# Editing a helical minibinder against a putative pre-16S rRNA nuclease

The target is a putative pre-16S rRNA nuclease from Myxococcota, possibly a single domain of the full protein.

Target sequence: MVRVAALDLGEARVGVALADELSMYAHPRGFIPAKPRDAFLAKLKELVASEGITHWVVGLPLDMRGGEGDAARKVRLLSQQIADATGCEIELWDERLSTVQAKRHLDASDMKKRNKRAHIDEASAVVILQAFLDRPARVPSRR

The binder is a 64-residue miniprotein that meets the target with two helices.

Starting binder sequence: NKLSEEEKREELKYPRKAMQAQFKAFRKMFKEIEKDSEDYKELQEILDILKETYARKFREILSQ

Backbone model:
């Protein structure tokens, strides 16, 4: 049975959203301290056990031109640690596909405000997850 | 269009419950944020996006 959750990975806090059991609607599911790392991973394992999570959707912070900088690399590395610790599949989701995330990137010069945004990170995880759940059906790629 | 008005009302029940649960959770978030802050405004913008998502979903059901 598929149960999808999303993570908006922040430096201090990670926002969490959870899809309903029909994989149709995203709901806020709180936030988790990002550090220390082993405690963070342990809390994700607890969430997997309690909610039956099988898939993580993780926001990927690309720059405005679609390139991957240090933030995107860190997200990819942490996502692999999350997959290894939880046994779940990982889906990386381009954060530029959300109007809210695009606005946050344009206001990047005010980093102090971003660090005080624990509830914004949780709400952003809902937007990420809802966009993922609403994505058009993919055409299988051929090799 | 093959759905009656009664069938449309039945199909709307689950999406409405899901929306109400989501908005209740957002209301809890708003209580912890200073009302005239930048965070309050940004949280409202996020909620507005989700409201539009639900409005589209409701229109799709009603158009069946």
């Amino acid at each position: 049975m598929v149960r999808v959750a999303a993570l908006d990975l922040g430096e201090a806090r990670v926002g969490v959203a959870l899809a309903d059991e029909l994989s149709m609607y995203a709901h806020p599911r709180g936030f988790i301290p990002a550090k220390p790392r082993d405690a963070f991973l342990a809390k994700l394992k607890e969430l997997v056990a309690s909610e039956g999570i099988t898939h993580w959707v993780v926001g990927l912070p690309l720059d405005m031109r679609g390139g991957e900088g240090d933030a995107a690399r860190k997200v990819r590395l942490l996502s692999q640690q999350i997959a290894d610790a939880t046994g779940c599949e990982i889906e990386l989701w381009d954060e530029r596909l959300s109007t809210v995330q695009a606005k946050r990137h344009l206001d990047a010069s005010d980093m102090k405000k971003r660090n005080k945004r624990a509830h914004i990170d949780e709400a952003s995880a809902v937007v990420i997850l809802q966009a993922f759940l609403d994505r058009p059906a993919r055409v299988p790629s051929r090799r | 269009n093959k759905l009656s008005e009664e069938e449309k009302r039945e199909e709307l029940k689950y999406p409405r419950k899901a929306m109400q649960a989501q908005f209740k959770a957002f209301r809890k978030m708003f209580k912890e944020i200073e009302k005239d802050s930048e965070d309050y405004k940004e949280l409202q913008e996020i909620l507005d996006i989700l409201k539009e998502t639900y409005a589209r979903k409701f229109r799709e059901i009603l158009s069946q």

The site on the target has two main parts. One is a loop and strand running from Asp20 to Pro28. The other is a largely helical surface that includes Val100 to Leu106 and Lys116 to Asp134, where nonpolar side chains lie among charged ones. Binder helix 1 follows the strand and reaches target His119, while helix 2 lies across the helical surface.

All structures and effects on binding described here come from computational prediction, and none is measured. Each design applies one or more edits to the incumbent, the best binder so far, and is compared with it.

## The Arg117 edge and the strand

With Glu42→Gly, in helix 2, predicted affinity falls. The original glutamate forms a salt bridge with target Arg117 and rests against Ile120, whereas glycine only grazes Ile120. Binder Ile49 gains contact with target Val127, but binder Glu45 loses its salt bridge to Lys103. The likely costs are the missing side chain and glycine's poor support of a helix. The starting design remains the incumbent.

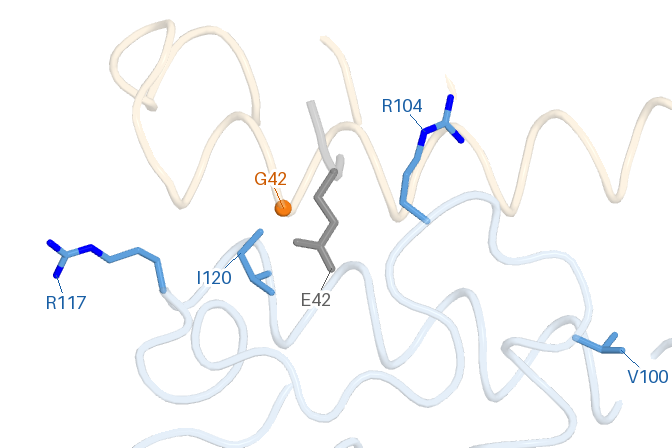
Glu42→Gly near target Val100, Arg104, Arg117 and Ile120, with the old side chain in gray, the new one in orange and target residues in blue. Here and below, any dashes link polar atoms that lie close in one sampled model; a bond that most other predictions lack is treated as absent in the text.

Ala18→Asn, in helix 1, raises predicted affinity. Alanine touches only target Tyr25. Asparagine keeps that contact and extends to His27, packing against it and forming a hydrogen bond. A small neutral amide can donate or accept such a bond, which plausibly makes it a good partner for histidine. This design becomes the incumbent.

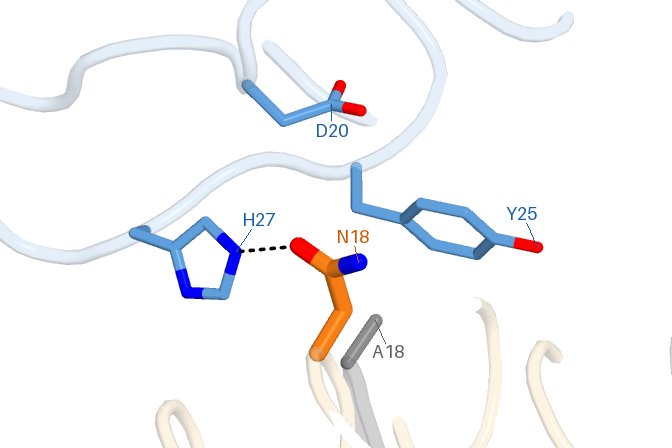
Ala18→Asn beside target Asp20, Tyr25 and His27.

Tyr14→Leu/Glu45→Gln causes a large fall in predicted affinity. Binder Tyr14 hydrogen-bonds to target Asp20 and lies against Asp20, Leu22 and Tyr25, but leucine merely brushes Leu22. In helix 2, Glu45 has no consistent partner in the incumbent, and glutamine reaches target His105. Binder Gln22 gains packing on Ala26, while the links from binder Asn18, Phe26 and Arg56 to target His27, Pro28 and Asp134, respectively, weaken or break. Losing the tyrosine's ring and hydroxyl is the likelier cause, although the edits are not tested separately. Neither is kept.

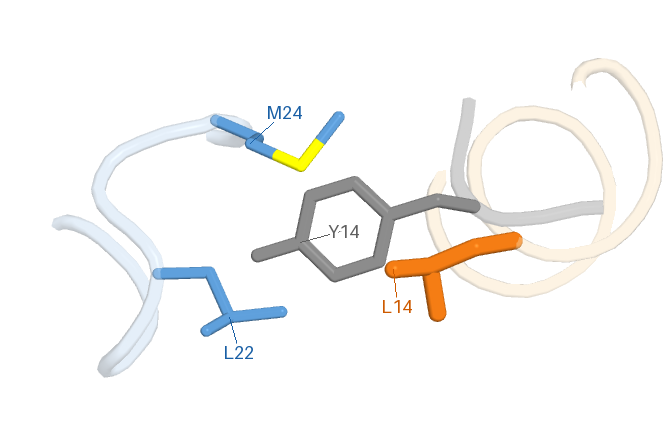
Tyr14→Leu near target Leu22 and Met24, with the old binder superposed on the new pose.

## The helical surface and His119

Predicted affinity is essentially unchanged by Ile46→Ser. Isoleucine sits in helix 2 against target Val100, Ala123 and Val127, and serine makes only glancing contact with the last two. Binder Ile49 now packs on target Thr99 and Val127, which may offset the loss, although binder Phe26 and Ile33 also slip off Pro28 and His119. The tolerance is surprising for so nonpolar a patch. The incumbent keeps Ile46.

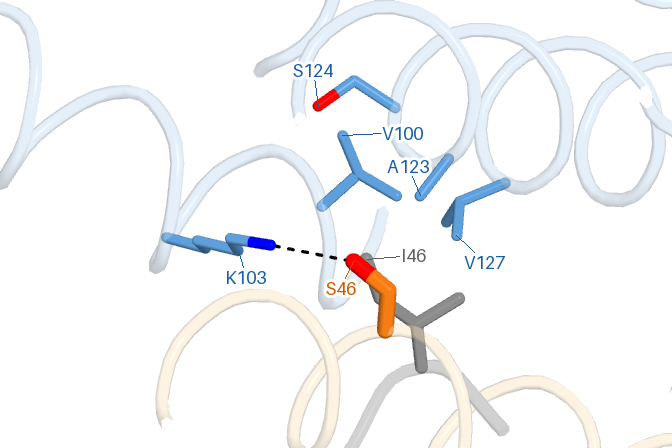
Ile46→Ser among target Val100, Lys103, Ala123, Ser124 and Val127.

Glu32→Gln, at the end of helix 1, also leaves predicted affinity level. Glutamine packs against target His119 and hydrogen-bonds to it just as glutamate does, so the negative charge appears dispensable. The edit is not carried forward.

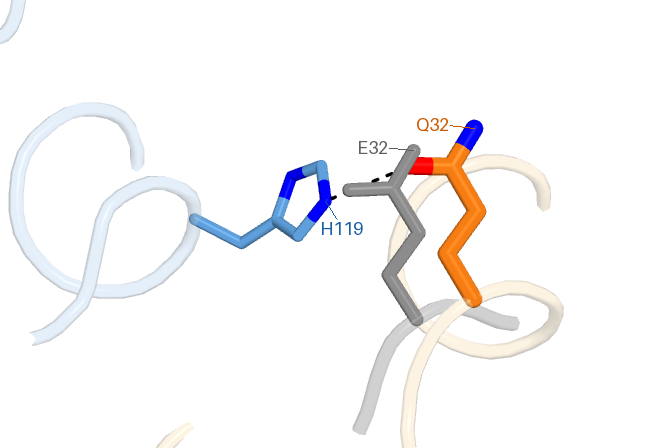
Glu32→Gln next to target His119.

Glu45→Leu makes no appreciable difference to predicted affinity. Leucine leans on target Lys103, whose long aliphatic stem can accommodate a nonpolar neighbour, where glutamate has no lasting contact. The added packing seems too peripheral to matter, and Glu45 stays.

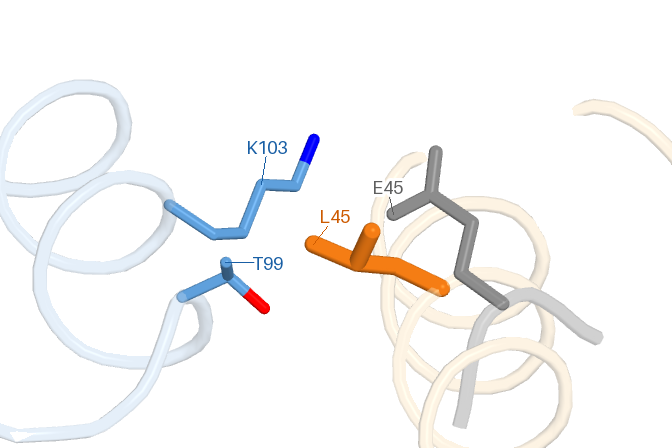
Glu45→Leu near target Thr99 and Lys103.

## The strand and the surroundings of Ile120

Asn18→Thr lowers predicted affinity. Threonine still packs on target Tyr25 and His27 but makes no hydrogen bond to the histidine. Further along the binder, Ala25 and Phe26 lose contact with target Pro28, and Ile33 with His119. The shorter, branched side chain probably cannot place its polar group where the amide sits, and helix 1 may seat less well as a result. Asn18 is retained.

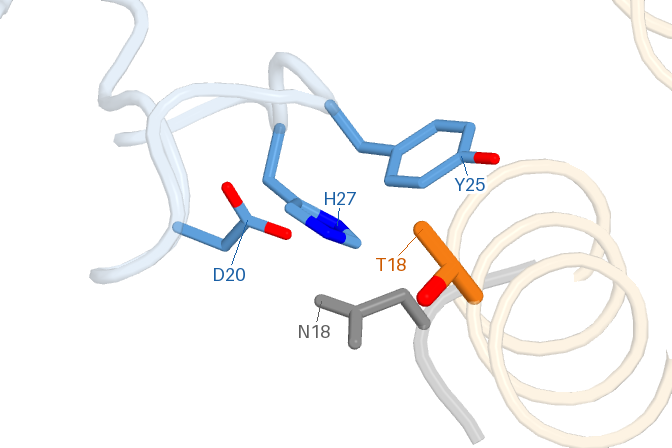
Asn18→Thr beside target Asp20, Tyr25 and His27.

For Glu32→Gly/Leu43→Tyr, predicted affinity falls. Glycine gives up both the hydrogen bond and the packing with target His119. In helix 2, the bulkier tyrosine scarcely meets Ile120, on which leucine rests. Binder Phe26 moves from target Pro28 to Val126, Phe30 comes against His119 and Ile120, and Ile33 leaves His119. Either edit could drive this repacking and the decline, and both are discarded.

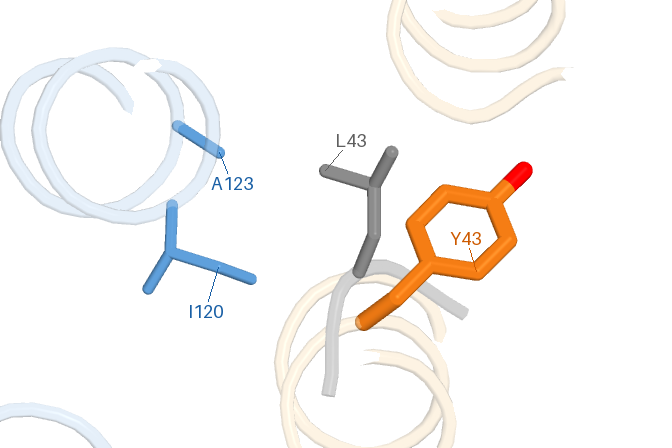
Leu43→Tyr near target Ile120 and Ala123.

Glu32→Arg holds predicted affinity about steady. Despite the reversed charge, arginine also packs on target His119 and hydrogen-bonds to it. Acidic, neutral and basic side chains thus perform alike here, suggesting that length and a polar tip are enough. The incumbent is unchanged.

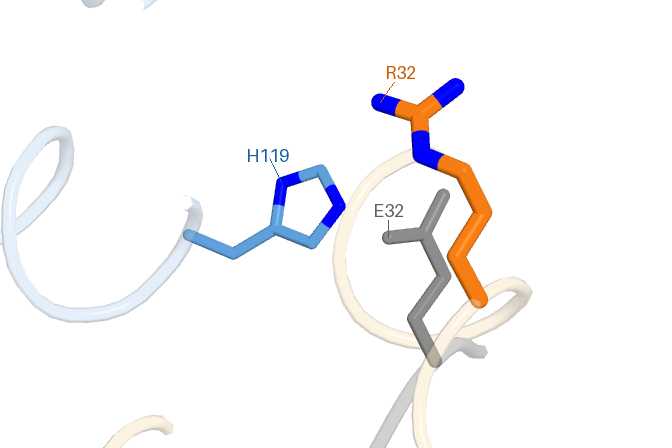
Glu32→Arg next to target His119.

Predicted affinity falls with Leu43→Arg/Leu50→Val, and the binder adopts a different pose. Arg43 lies against target Pro28 and hydrogen-bonds to its backbone, in place of leucine's contact with Ile120. Val50 meets target Ala123 and Val127 instead of Val126 and Gln130. Adding a charge at one nonpolar contact while shortening another may unsettle helix 2, but the individual contributions are unknown. Both leucines stay.

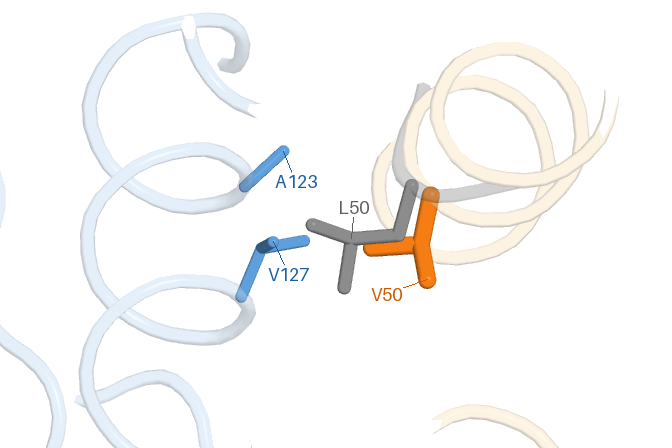
Leu50→Val near target Ala123 and Val127, with the old binder superposed on the new pose.

Asn18→Asp sends predicted affinity sharply down. Aspartate preserves the packing on target Tyr25 and His27 and even the hydrogen bond to His27, so its direct contacts do not explain the result. Binder Gln22 gains contact with His27, while binder Tyr14, Pro15 and Ala25 lose packing on target Asp20, Tyr25 and Pro28, respectively. One reasonable inference is that a negative charge is unwelcome so near target Asp20. The incumbent keeps the neutral amide.

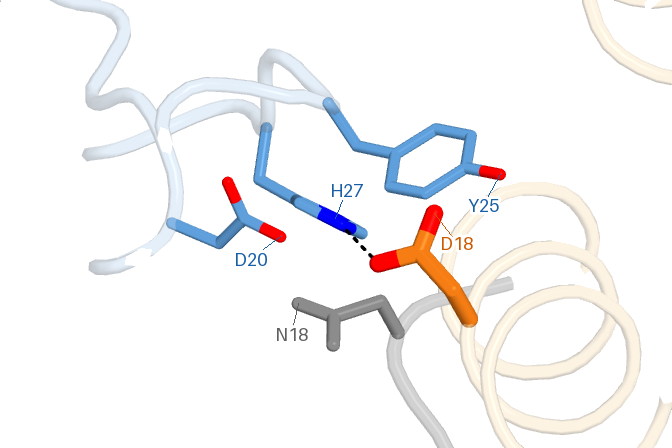
Asn18→Asp beside target Asp20, Tyr25 and His27.

## The charged borders of helix 2

With Asp39→Glu, near the start of helix 2, predicted affinity rises. Aspartate packs on target Lys116 and Ile120, and the longer glutamate lies against Arg117. Meanwhile, binder Glu42 comes close to the like-charged target Asp107, and binder Ile46 loses contact with Val127. The contacts offer no clear reason for the gain, though greater reach along a basic patch and glutamate's stronger helical preference may contribute. This design becomes the incumbent.

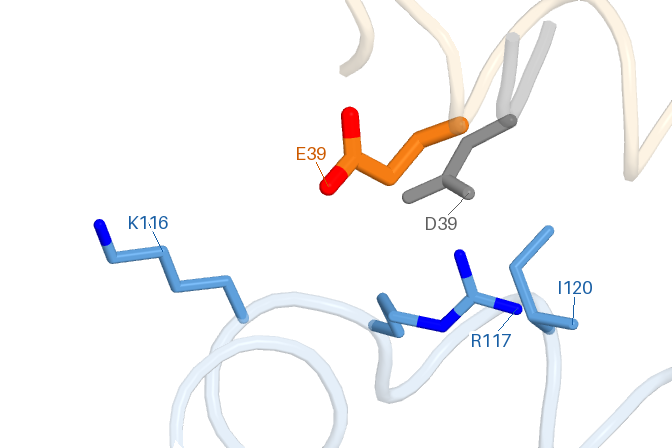
Asp39→Glu near target Lys116, Arg117 and Ile120.

Glu42→Asp has little effect on predicted affinity. The shorter acid keeps the salt bridge to target Arg117 and no longer crowds Asp107. Any relief from repulsion is apparently small, or is offset by aspartate's poorer fit to a helix. The edit is not kept.

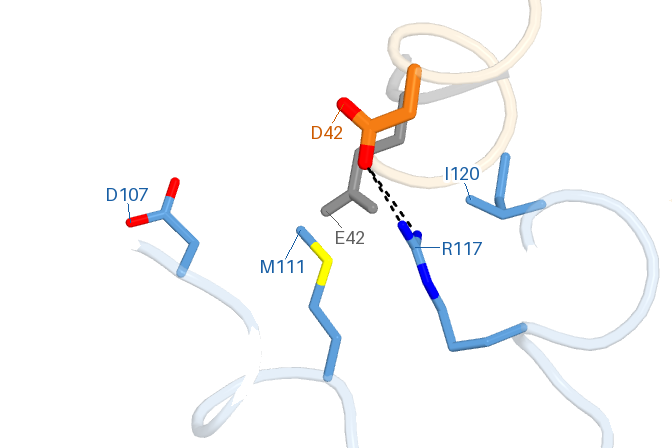
Glu42→Asp among target Asp107, Met111, Arg117 and Ile120.

Lys57→Tyr, toward the far end of helix 2, produces a steep fall in predicted affinity. Lysine links the two parts of the site, packing on target Tyr25 and forming a salt bridge with Asp134. The tyrosine design cannot be placed reliably on the target, so its contacts are unknown. A rigid, uncharged ring presumably cannot do both jobs, and Lys57 remains.

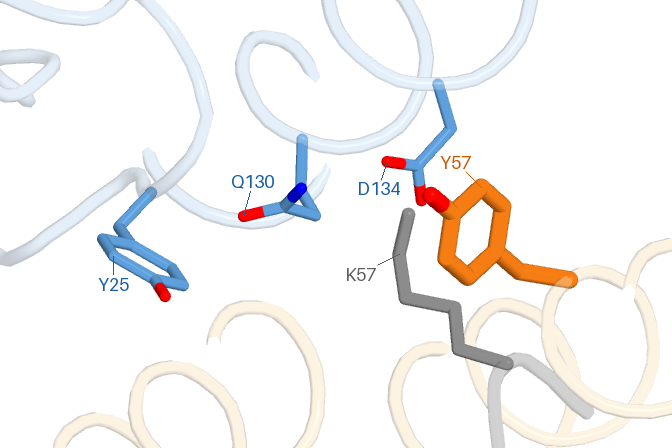
Lys57→Tyr with target Tyr25, Gln130 and Asp134.

Under Glu42→Gln/Leu43→Arg, predicted affinity falls heavily, and again no dependable binding arrangement emerges. The edits remove the acid paired with target Arg117 and the leucine resting on Ile120, making the binder more positive opposite a basic patch. Arg43 is common to this design and an earlier one that loses ground, which casts suspicion on it without isolating its effect. Neither edit is carried forward.

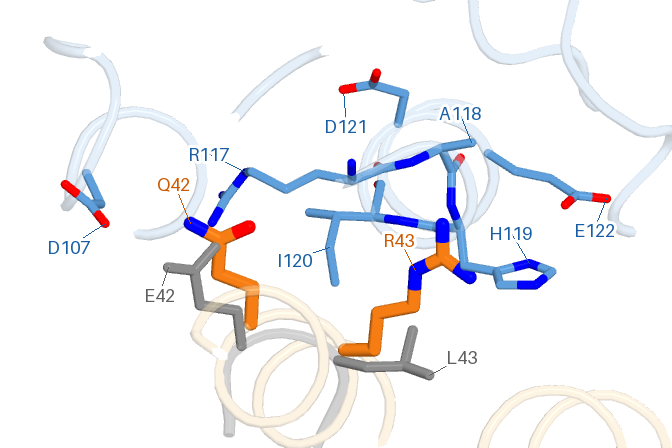
Glu42→Gln/Leu43→Arg superposed on the incumbent's pose, near target Asp107 and Arg117 through Glu122.

## Tyr25 and the Leu106 patch

Pro15→Thr/Glu42→Ile raises predicted affinity. In helix 1, threonine keeps proline's packing on target Tyr25 and adds a hydrogen bond to it. In helix 2, isoleucine gives up the salt bridge to target Arg117, removes the charge near Asp107, and packs against Ala102, Leu106 and Ile120. The salt bridge therefore seems replaceable when nonpolar packing takes its place, which glycine cannot supply. Either edit or both may account for the gain, and both enter the incumbent.

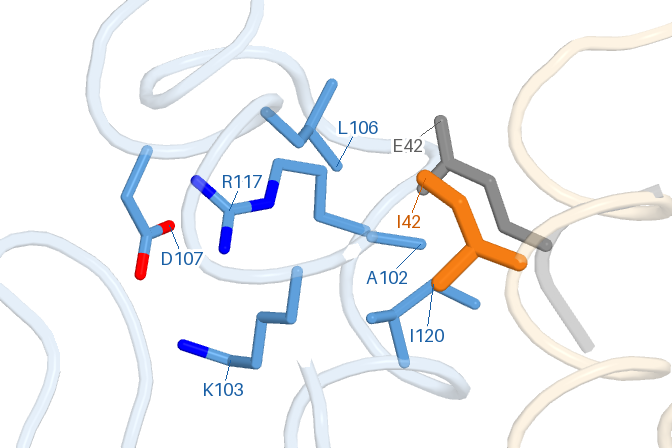
Glu42→Ile among target Ala102, Lys103, Leu106, Asp107, Arg117 and Ile120.

## The resulting interface

The best design overall carries Pro15→Thr/Ala18→Asn/Asp39→Glu/Glu42→Ile. Its predicted affinity is far above that of the starting binder, and its interface is modelled with confidence. In this complex, binder Glu39 rests on target Lys116 and Ile120, so its earlier contact with Arg117 is not a fixed feature.

Final binder sequence: NKLSEEEKREELKYTRKNMQAQFKAFRKMFKEIEKDSEEYKILQEILDILKETYARKFREILSQ

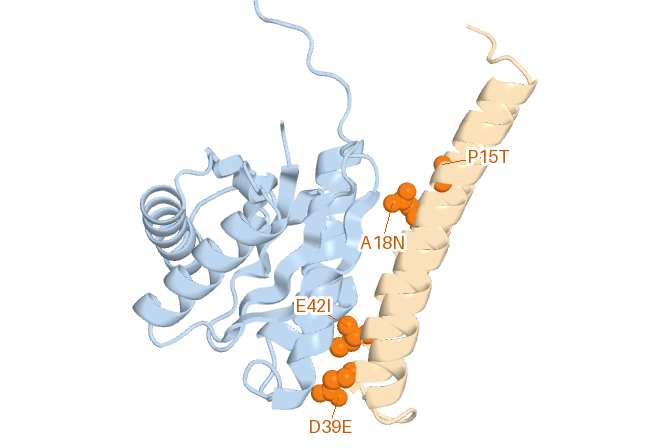
The whole final complex, with the target in pale blue, the binder in pale orange and the side chains that differ from the start as orange spheres.

## What the predictions favor

Along the target's loop and strand, the predictions favor neutral side chains that both pack and hydrogen-bond. Binder Asn18 at target His27 is the best-supported example. Tyr14 at target Asp20 and Thr15 at Tyr25 fit the same pattern, although each is tested only in a paired edit. At the far end of helix 2, a long, flexible, positive residue such as Lys57 is favored for spanning target Tyr25 and Asp134.

On the helical surface, the favored design places aliphatic side chains at binder positions 42 and 43 around target Ile120, and at position 50 against Val126, with glutamate preferred to aspartate at 39. Position 32 accepts long polar residues regardless of charge, while 45 tolerates leucine and 46 tolerates serine.

The predictions argue against threonine and especially aspartate at binder position 18, glycine at 42, and tyrosine at 57. On the weaker evidence of paired edits, they also discourage leucine at 14, glycine at 32, glutamine at 42, arginine or tyrosine at 43, and valine at 50.